The target is an ANTAR domain-containing protein from Micrococcaceae, and the sequence here may cover only one domain of it. Its site consists of an exposed β-strand, the loop that follows it and the neighbouring helices. The binder is an 80-residue miniprotein. All structures and binding outcomes here are computed, and none has been measured.

Target sequence: MVTRADALQYELGQGPCLTAWAMEETVIVRDVETDPRWPDWTDAVKGMPIHAVVSTPLIAEQECIGALKIYSDRAGAFDEDEARVLELFAAPAATLLANIQASEAPHRISEALAESLHSRDLVNRACGILMQRHSLTVDMALAELMRRARQQNSTLGQISADLVAGIPAALD

Starting binder: QSVSDYRKSFIDDNGNDVTVPPSVDPSGKFVSVVMKVDVDDDDDPGTMYIVLRVPYGPNFDEDIFDRYVALLRSLLRLLQ

In silico complex, binder last:
């Protein structure tokens, strides 16, 4: 169940883990049923025992290389205190995994890292464009990018790349 | 308080489980570890799942990764 709820975020191109990765910030979902940020993901996990989430990026040397997350079947299970604990667990993970990956075949690993960094940069730049054009907060701009990705059956990275390049969205 | 389940999975970019290790498929995969933690609180029992997801490549040292997962299970008792 939880494996499916986690995987659905990547299929839908929206969710707390993608937001945490893209923004390089810990994301707290106090109540999945009432959080408006990811309506497609929230609808998809309805009826699953997933009611609270904390997701934190694995950051080593100022790069996001993965994610560590907690899911709970109880709304309100997580606040800033659990987020801080999760971040403390994430720091050793990021350091260890960065050291492992530094010894890997450079071509495939470098491409994966470069794609991750490029997508993160594009998302941040696209959010900035939407914030300026539509007087949105960063959270609202990210939600709008996710909405566009959903409507065009595309990824957050691709929607962001198109917006940064000046390509009109398919939907207005 | 206990950690009741441990599952290691290889997943693709869409988050689907795959049976082929990433070293055979160069498309870029993830290792996903799911740990189920039962909160044995007499007043507020519940279930928590801890998910670690990281890129996986042909040079990924599974031994070191498994050591970290073991350490993470040990440290997560502090969440209880």
């Amino acid at each position: 169940m939880v494996t499916r709820a986690d995987a659905l975020q990547y299929e839908l191109g929206q969710g707390p883990c993608l937001t945490a990765w893209a923004m390089e910030e810990t994301v707290i979902v106090r109540d999945v049923e009432t959080d408006p940020r990811w309506p497609d993901w929230t609808d998809a996990v309805k009826g699953m025992p997933i009611h609270a989430v904390v997701s934190t990026p694995l950051i080593a040397e100022q790069e996001c290389i993965g994610a560590l997350k907690i899911y709970s079947d109880r709304a309100g299970a997580f606040d800033e205190d659990e987020a801080r604990v999760l971040e403390l667990f994430a720091a050793p993970a990021a350091t260890l995994l960065a050291n492992i990956q530094a010894s890997e075949a450079p071509h495939r690993i470098s491409e994966a890292l470069a794609e991750s960094l490029h997508s993160r940069d594009l998302v941040n730049r696209a959010c900035g464009i939407l914030m300026q054009r539509h007087s949105l907060t960063v959270d609202m701009a990210l939600a709008e990018l996710m909405r566009r990705a959903r409507q065009q059956n595309s990824t957050l990275g691709q929607i962001s790349a198109d917006l940064v390049a000046g390509i009109p969205a398919a939907l207005d | 308080q206990s950690v009741s389940d441990y599952r290691k999975s290889f997943i693709d970019d869409n988050g689907n489980d795959v049976t082929v290790p990433p070293s055979v498929d160069p498309s870029g995969k993830f290792v996903s570890v799911v740990m189920k933690v039962d909160v044995d609180d007499d007043d507020d029992p519940g279930t928590m799942y801890i998910v670690l997801r990281v890129p996986y490549g042909p040079n990924f040292d599974e031994d070191i990764f498994d050591r970290y997962v073991a350490l993470l299970r040990s440290l997560l008792r502090l969440l209880q």

The binder's fourth strand pairs with the target's backbone at A67, K69, Y71 and D73, while its helix lies along the target helix running from V85 to I100. Mutations are always in the binder. Each variant is made from, and compared with, the working design, which is the best one so far.

## Variant 1

I50→D/Y68→F comes out behind in the prediction, and the complex cannot be modelled reliably. Binder I50 grazes target L68, K69 and I70, so aspartate puts a charge beside largely nonpolar groups. Phenylalanine lacks the hydroxyl with which binder Y68 hydrogen-bonds to the backbone of target F89. Neither effect is isolated, and the starting binder stays.

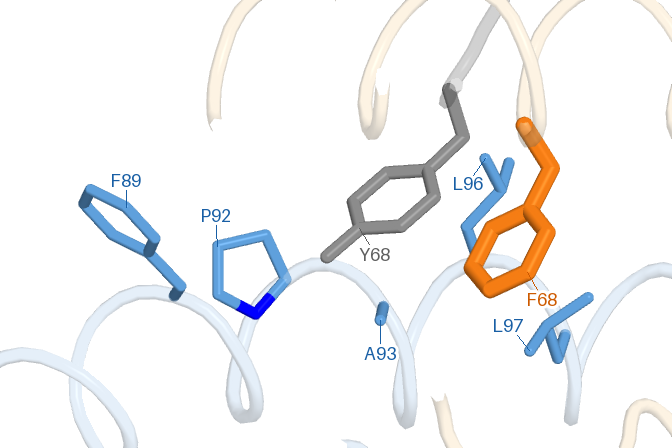
Y68→F, overlaid on the earlier pose near target F89, P92, A93 and L96, with the old side chain gray, the new one orange and target residues blue. Each close-up shows one of several predicted models, with close polar atoms joined by dashes; a bond that most other predictions lack is treated as absent in the text.

## Variant 2

L71→F is predicted to bind more tightly and becomes the working design. The leucine on the binder's helix has no lasting contact with the target, whereas phenylalanine rests against target F89 and P92. The larger ring probably reaches a nonpolar surface that leucine covers poorly.

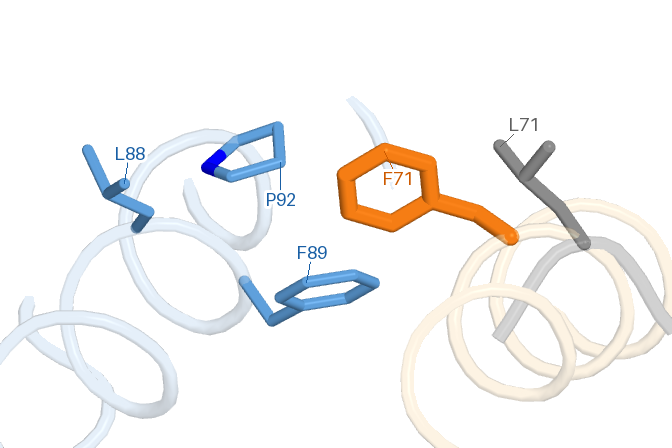
L71→F with target L88, F89 and P92.

## Variant 3

L52→V/G57→Y falls behind in the prediction and is dropped. On the binder's pairing strand, L52 sits against target L68, which the shorter valine only brushes. The new loop tyrosine makes just glancing contact with target I100 and Q101. The binder also shifts, and its Y68 loses the hydrogen bond to target F89. Looser packing at position 52 is one plausible cause.

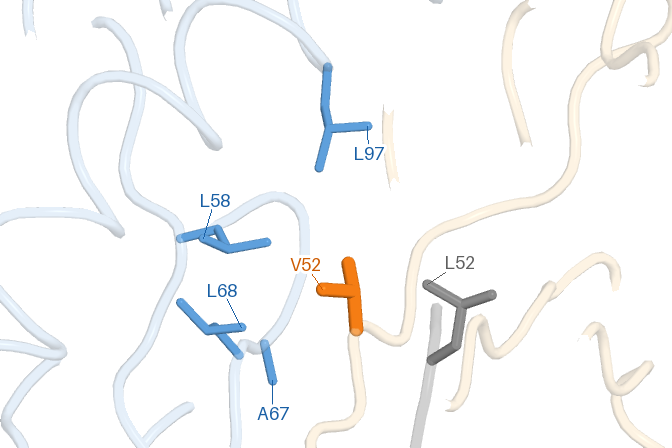
L52→V with target L58, A67, L68 and L97.

## Variant 4

With D13→P/L79→G, the design comes out far behind in the prediction and is not kept. No dependable pose emerges. Glycine removes the side chain that meets target I70 and tends to destabilize a helix. Binder D13 lies in a loop with no regular target contact, but proline there could strain the fold.

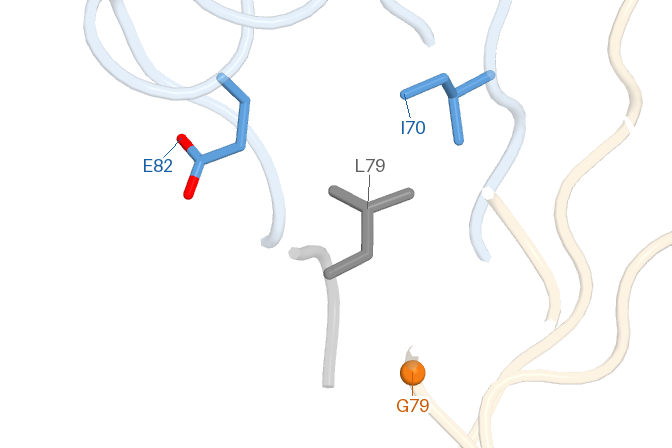
L79→G, overlaid on the earlier pose, with target I70 and E82.

## Variant 5

D13→E/G46→K/L52→Y is predicted to bind more weakly, so the working design stands. The binder's placement is too uncertain to show new contacts. Tyrosine may fit poorly where binder L52 meets target L68, and lysine brings a positive charge near target R74, which the glycine skims. The change at 13 is conservative and outside the interface.

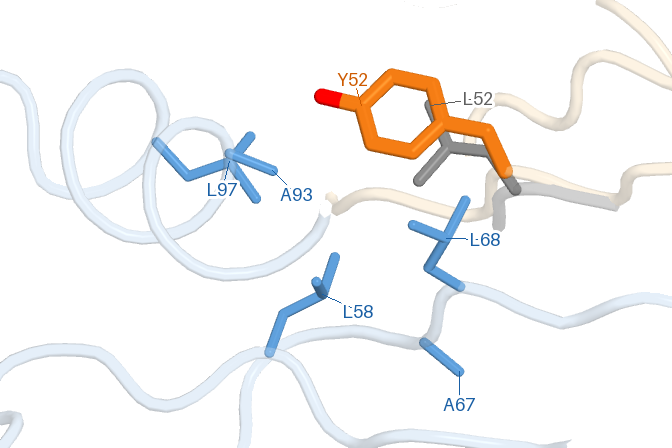
L52→Y with target L58, A67, L68, A93 and L97.

## Variant 6

V54→M/Y68→I comes out far ahead in the prediction and is carried forward. Methionine keeps the valine's contact with target L97. Isoleucine gives up the tyrosine's hydrogen bond to target F89 and its contact with A93, and only grazes L96.

The binder settles into a different pose, in which its F71 also covers target A93 and L96 and its L75 reaches target L68. Removing the bulky tyrosine may let the helices fit together better, though the methionine could contribute too. Evidently the hydrogen bond is dispensable.

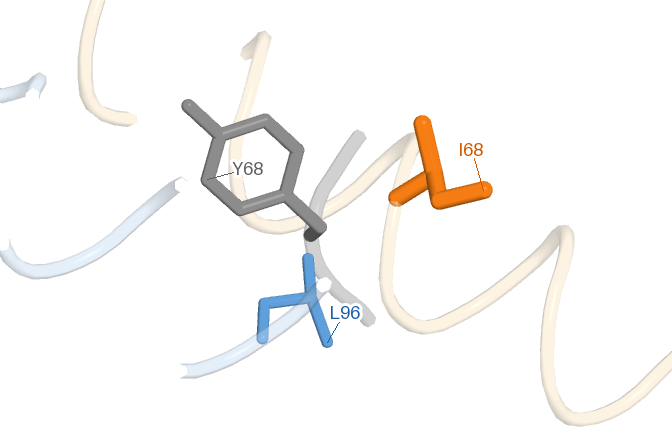
Y68→I with target L96, the old binder overlaid on the new pose.

## Variant 7

D44→R/M48→F/V51→Y is predicted to bind much more weakly and is discarded. Binder D44 forms a salt bridge with target R74; arginine replaces that attraction with a like charge and hydrogen-bonds to the backbone of target A77 instead. Position 48 moves from target F78 to S72. The tyrosine keeps the strand pairing and adds a hydrogen bond to target D6, but the variant gains nothing overall. The lost salt bridge is a likely contributor.

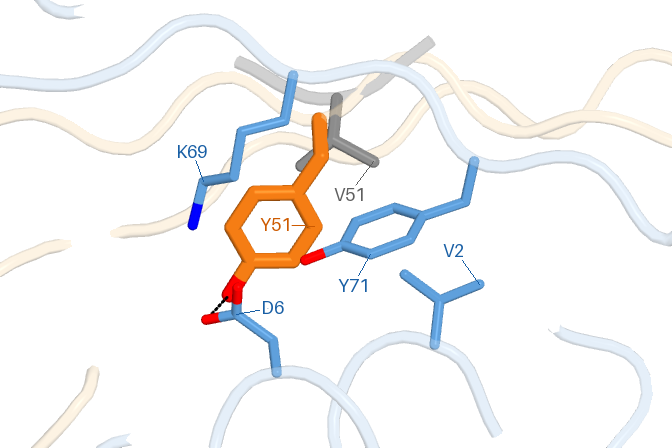
V51→Y with target V2, D6, K69 and Y71.

## Variant 8

For Y56→T/L75→K, the prediction puts the variant far behind, and the working design is unchanged. Binder L75 lies against target L68 and F89, and lysine retains only F89. The pose moves, and binder F71 comes away from target A93 and L96. A charge in this nonpolar patch seems the likelier problem, since position 56 loses only a light touch on target R108.

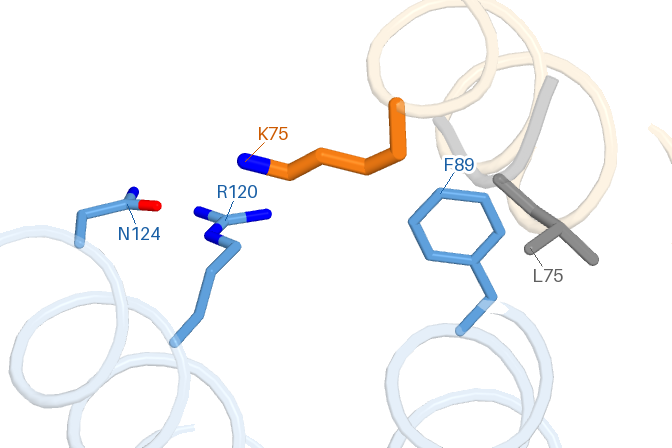
L75→K with target F89, R120 and N124, the old binder overlaid on the new pose.

## Variant 9

F30→L/Y49→P/N59→D also comes out far behind in the prediction and is rejected. The model finds no convincing arrangement. Binder Y49 contacts target V2 and Y71 and pairs with the Y71 backbone; proline has no amide hydrogen and probably disrupts that pairing. The other mutations alter binder N59, which hydrogen-bonds to target S103 and E104, and binder F30, which skims target I65.

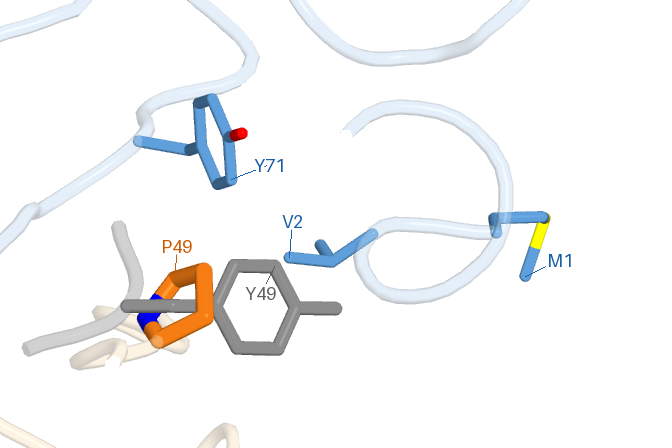
Y49→P with target M1, V2 and Y71.

## Variant 10

Predicted binding is much weaker for S23→N/D44→Y/L75→H, which is set aside. Tyrosine cannot form the salt bridge with target R74 and hardly meets that residue. Histidine, like the earlier lysine, keeps target F89 but loses L68. Position 23 stays out of the interface. The result fits a need for an acid at 44, a nonpolar residue at 75, or both.

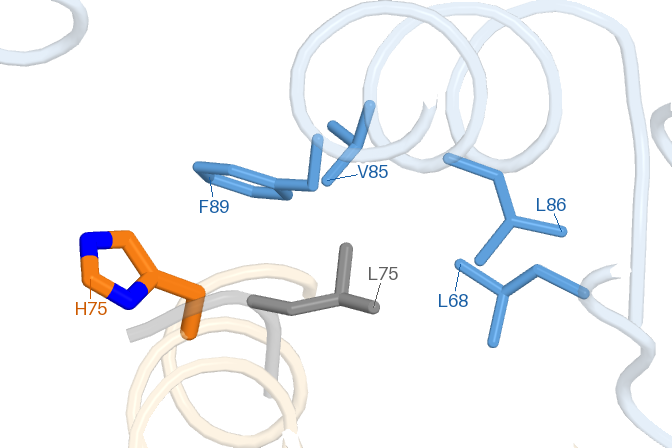
L75→H with target L68, V85, L86 and F89.

## Variant 11

Y49→M/L79→V is predicted to bind more weakly and is not retained. Methionine preserves the strand pairing and the contacts with target V2 and Y71, and adds T3. Valine still meets target I70 and V85 but no longer E82. Elsewhere, binder M48 trades target F78 for I70, and binder F71 loses target L96. These small rearrangements do not single out a cause.

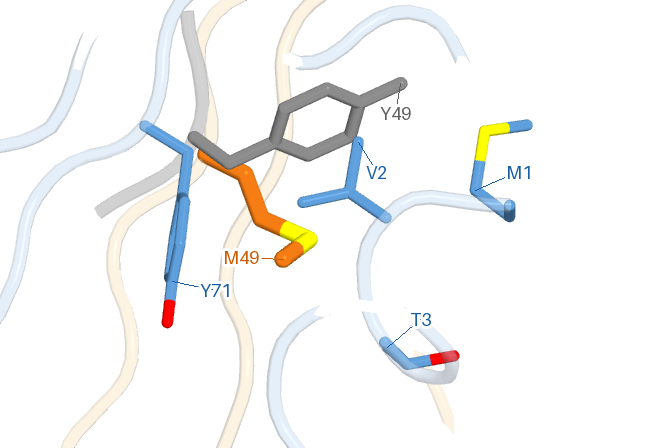
Y49→M with target M1, V2, T3 and Y71.

## Variant 12

P45→L/G46→S comes out ahead in the prediction and becomes the working design. The proline and glycine at the start of the binder's pairing strand only skim the target loop around R74. Now the backbone of binder L45 hydrogen-bonds to target R74, and S46 rests against the same residue. Replacing two residues that suit strands poorly may help this segment line up with the loop.

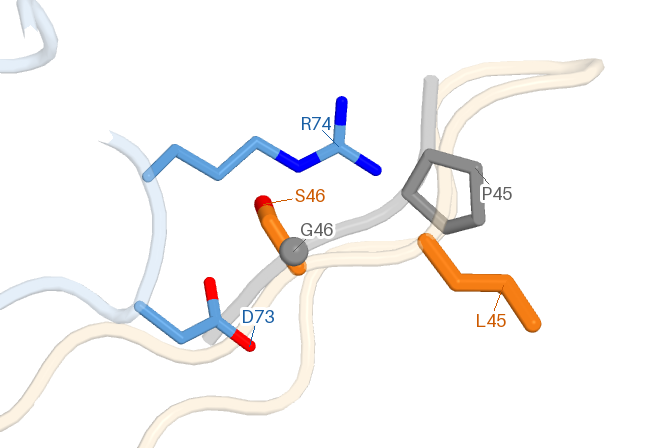
P45→L/G46→S with target D73 and R74.

## Variant 13

R67→Q comes out about level in the prediction, and the working design keeps its arginine. That residue, on the binder's helix, has no persistent target contact, and glutamine merely brushes target L96. The position appears peripheral enough for its charge to matter little.

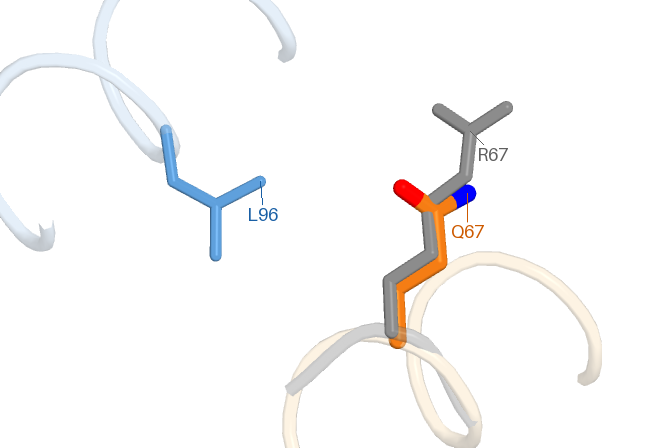
R67→Q with target L96.

## Variant 14

M48→W/S74→V comes out behind in the prediction and is dropped. Tryptophan keeps the methionine's contact with target F78 and adds I70, while valine sits against target F89 as the serine does. The contacts do not explain the setback.

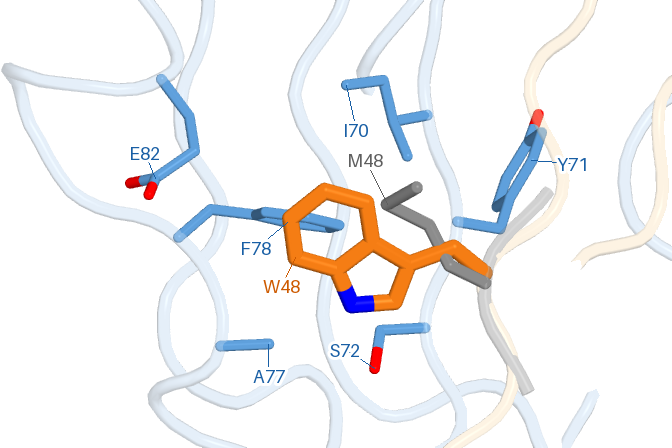
M48→W with target I70, Y71, S72, A77, F78 and E82.

## Variant 15

S46→Y/M48→I/R53→L leaves predicted binding about the same and is not adopted. Tyrosine takes over the serine's contact with target R74, while isoleucine only grazes target Y71 and F78. Leucine gives up the arginine's contact with target Y10 but lies against A67 and keeps the backbone pairing there. These positions may be tolerant, or gains and losses may cancel.

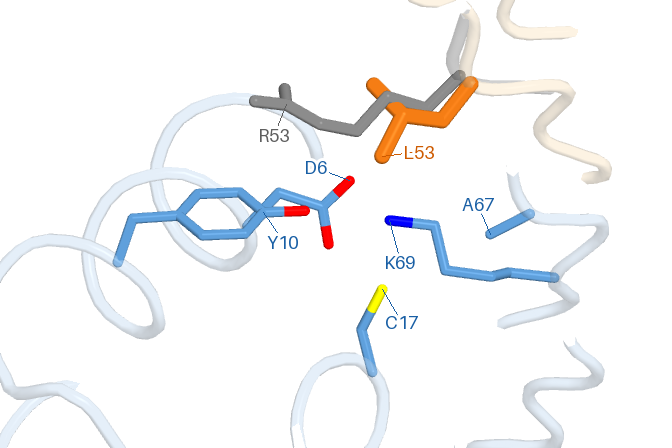
R53→L with target D6, Y10, C17, A67 and K69.

## Variant 16

L45→K/F71→L is predicted to bind more weakly, so the working design stays. Position 45 loses its backbone hydrogen bond to target R74. Leucine at 71 still meets target F89, P92 and A93 but not L96, and in the shifted pose binder M54 loses target I100. This agrees with the benefit of phenylalanine in variant 2, although the lysine may share the responsibility.

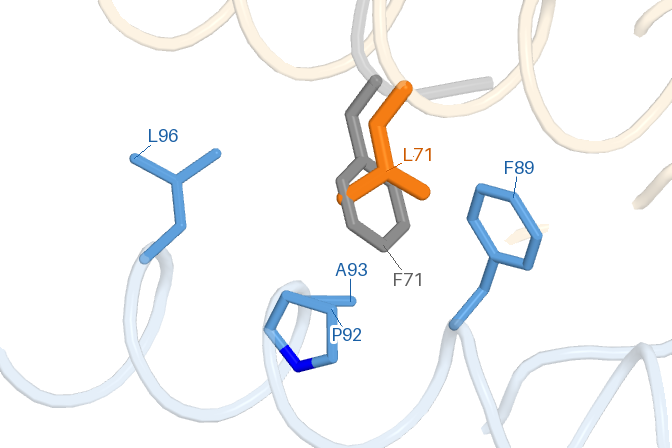
F71→L with target F89, P92, A93 and L96.

## Variant 17

P21→S/R67→Q/L78→R comes out ahead in the prediction and is kept. Arginine at 78 retains the leucine's contacts with target V85 and F89, presumably through the nonpolar part of its side chain. Position 21 remains outside the interface, and the glutamine, which made no clear difference alone, again brushes target L96. The contacts offer no clear reason for the gain.

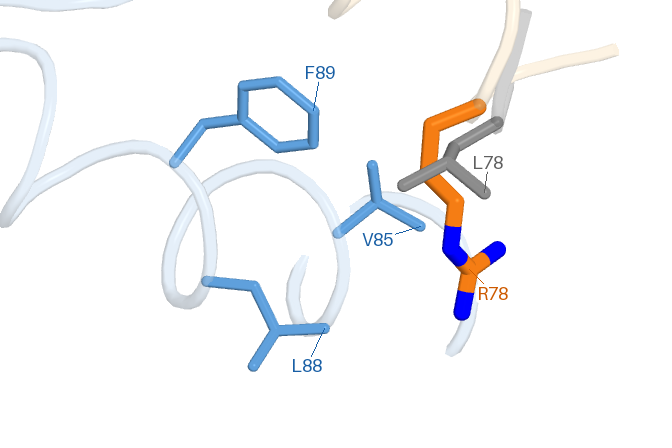
L78→R with target V85, L88 and F89.

## What the target wants

Variant 17 is the best design overall. It carries P21→S/P45→L/G46→S/V54→M/R67→Q/Y68→I/L71→F/L78→R and comes out far ahead of the starting binder in the prediction, with a confidently modelled interface.

Final binder: QSVSDYRKSFIDDNGNDVTVSPSVDPSGKFVSVVMKVDVDDDDDLSTMYIVLRMPYGPNFDEDIFDQIVAFLRSLLRRLQ

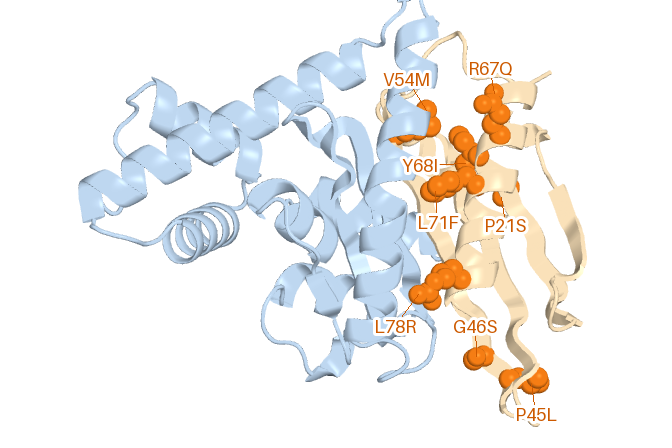
The final complex, with the target pale blue, the binder pale orange and the side chains that differ from the start as orange spheres.

The predictions favor an unbroken binder strand whose positions 47, 49, 51 and 53 pair with target D73, Y71, K69 and A67. Along it, they favor nonpolar side chains: M48 against target F78, Y49 against V2 and Y71, I50 against I70, L52 against L68 and L97, and M54 against L97 and I100. Near target R74, they favor an acid at binder position 44, followed by leucine and serine in place of proline and glycine.

On the binder's helix, the clearest preference, and the only gain traced to a single mutation, is phenylalanine at 71. It ends up covering target F89, P92, A93 and L96, with a smaller isoleucine nearby at 68. Leucine is favored at 75, against target L68 and F89, and at 79, against E82 and V85. Position 67 accepts arginine or glutamine, and 78 accommodates arginine.

The predictions argue against proline within the pairing strand, losing the acid at 44, polar or charged residues at 50 and 75, and shortening L79. Neither a smaller nor a larger residue at 52 fares well. These cautions come from variants with several mutations, so each is an inference.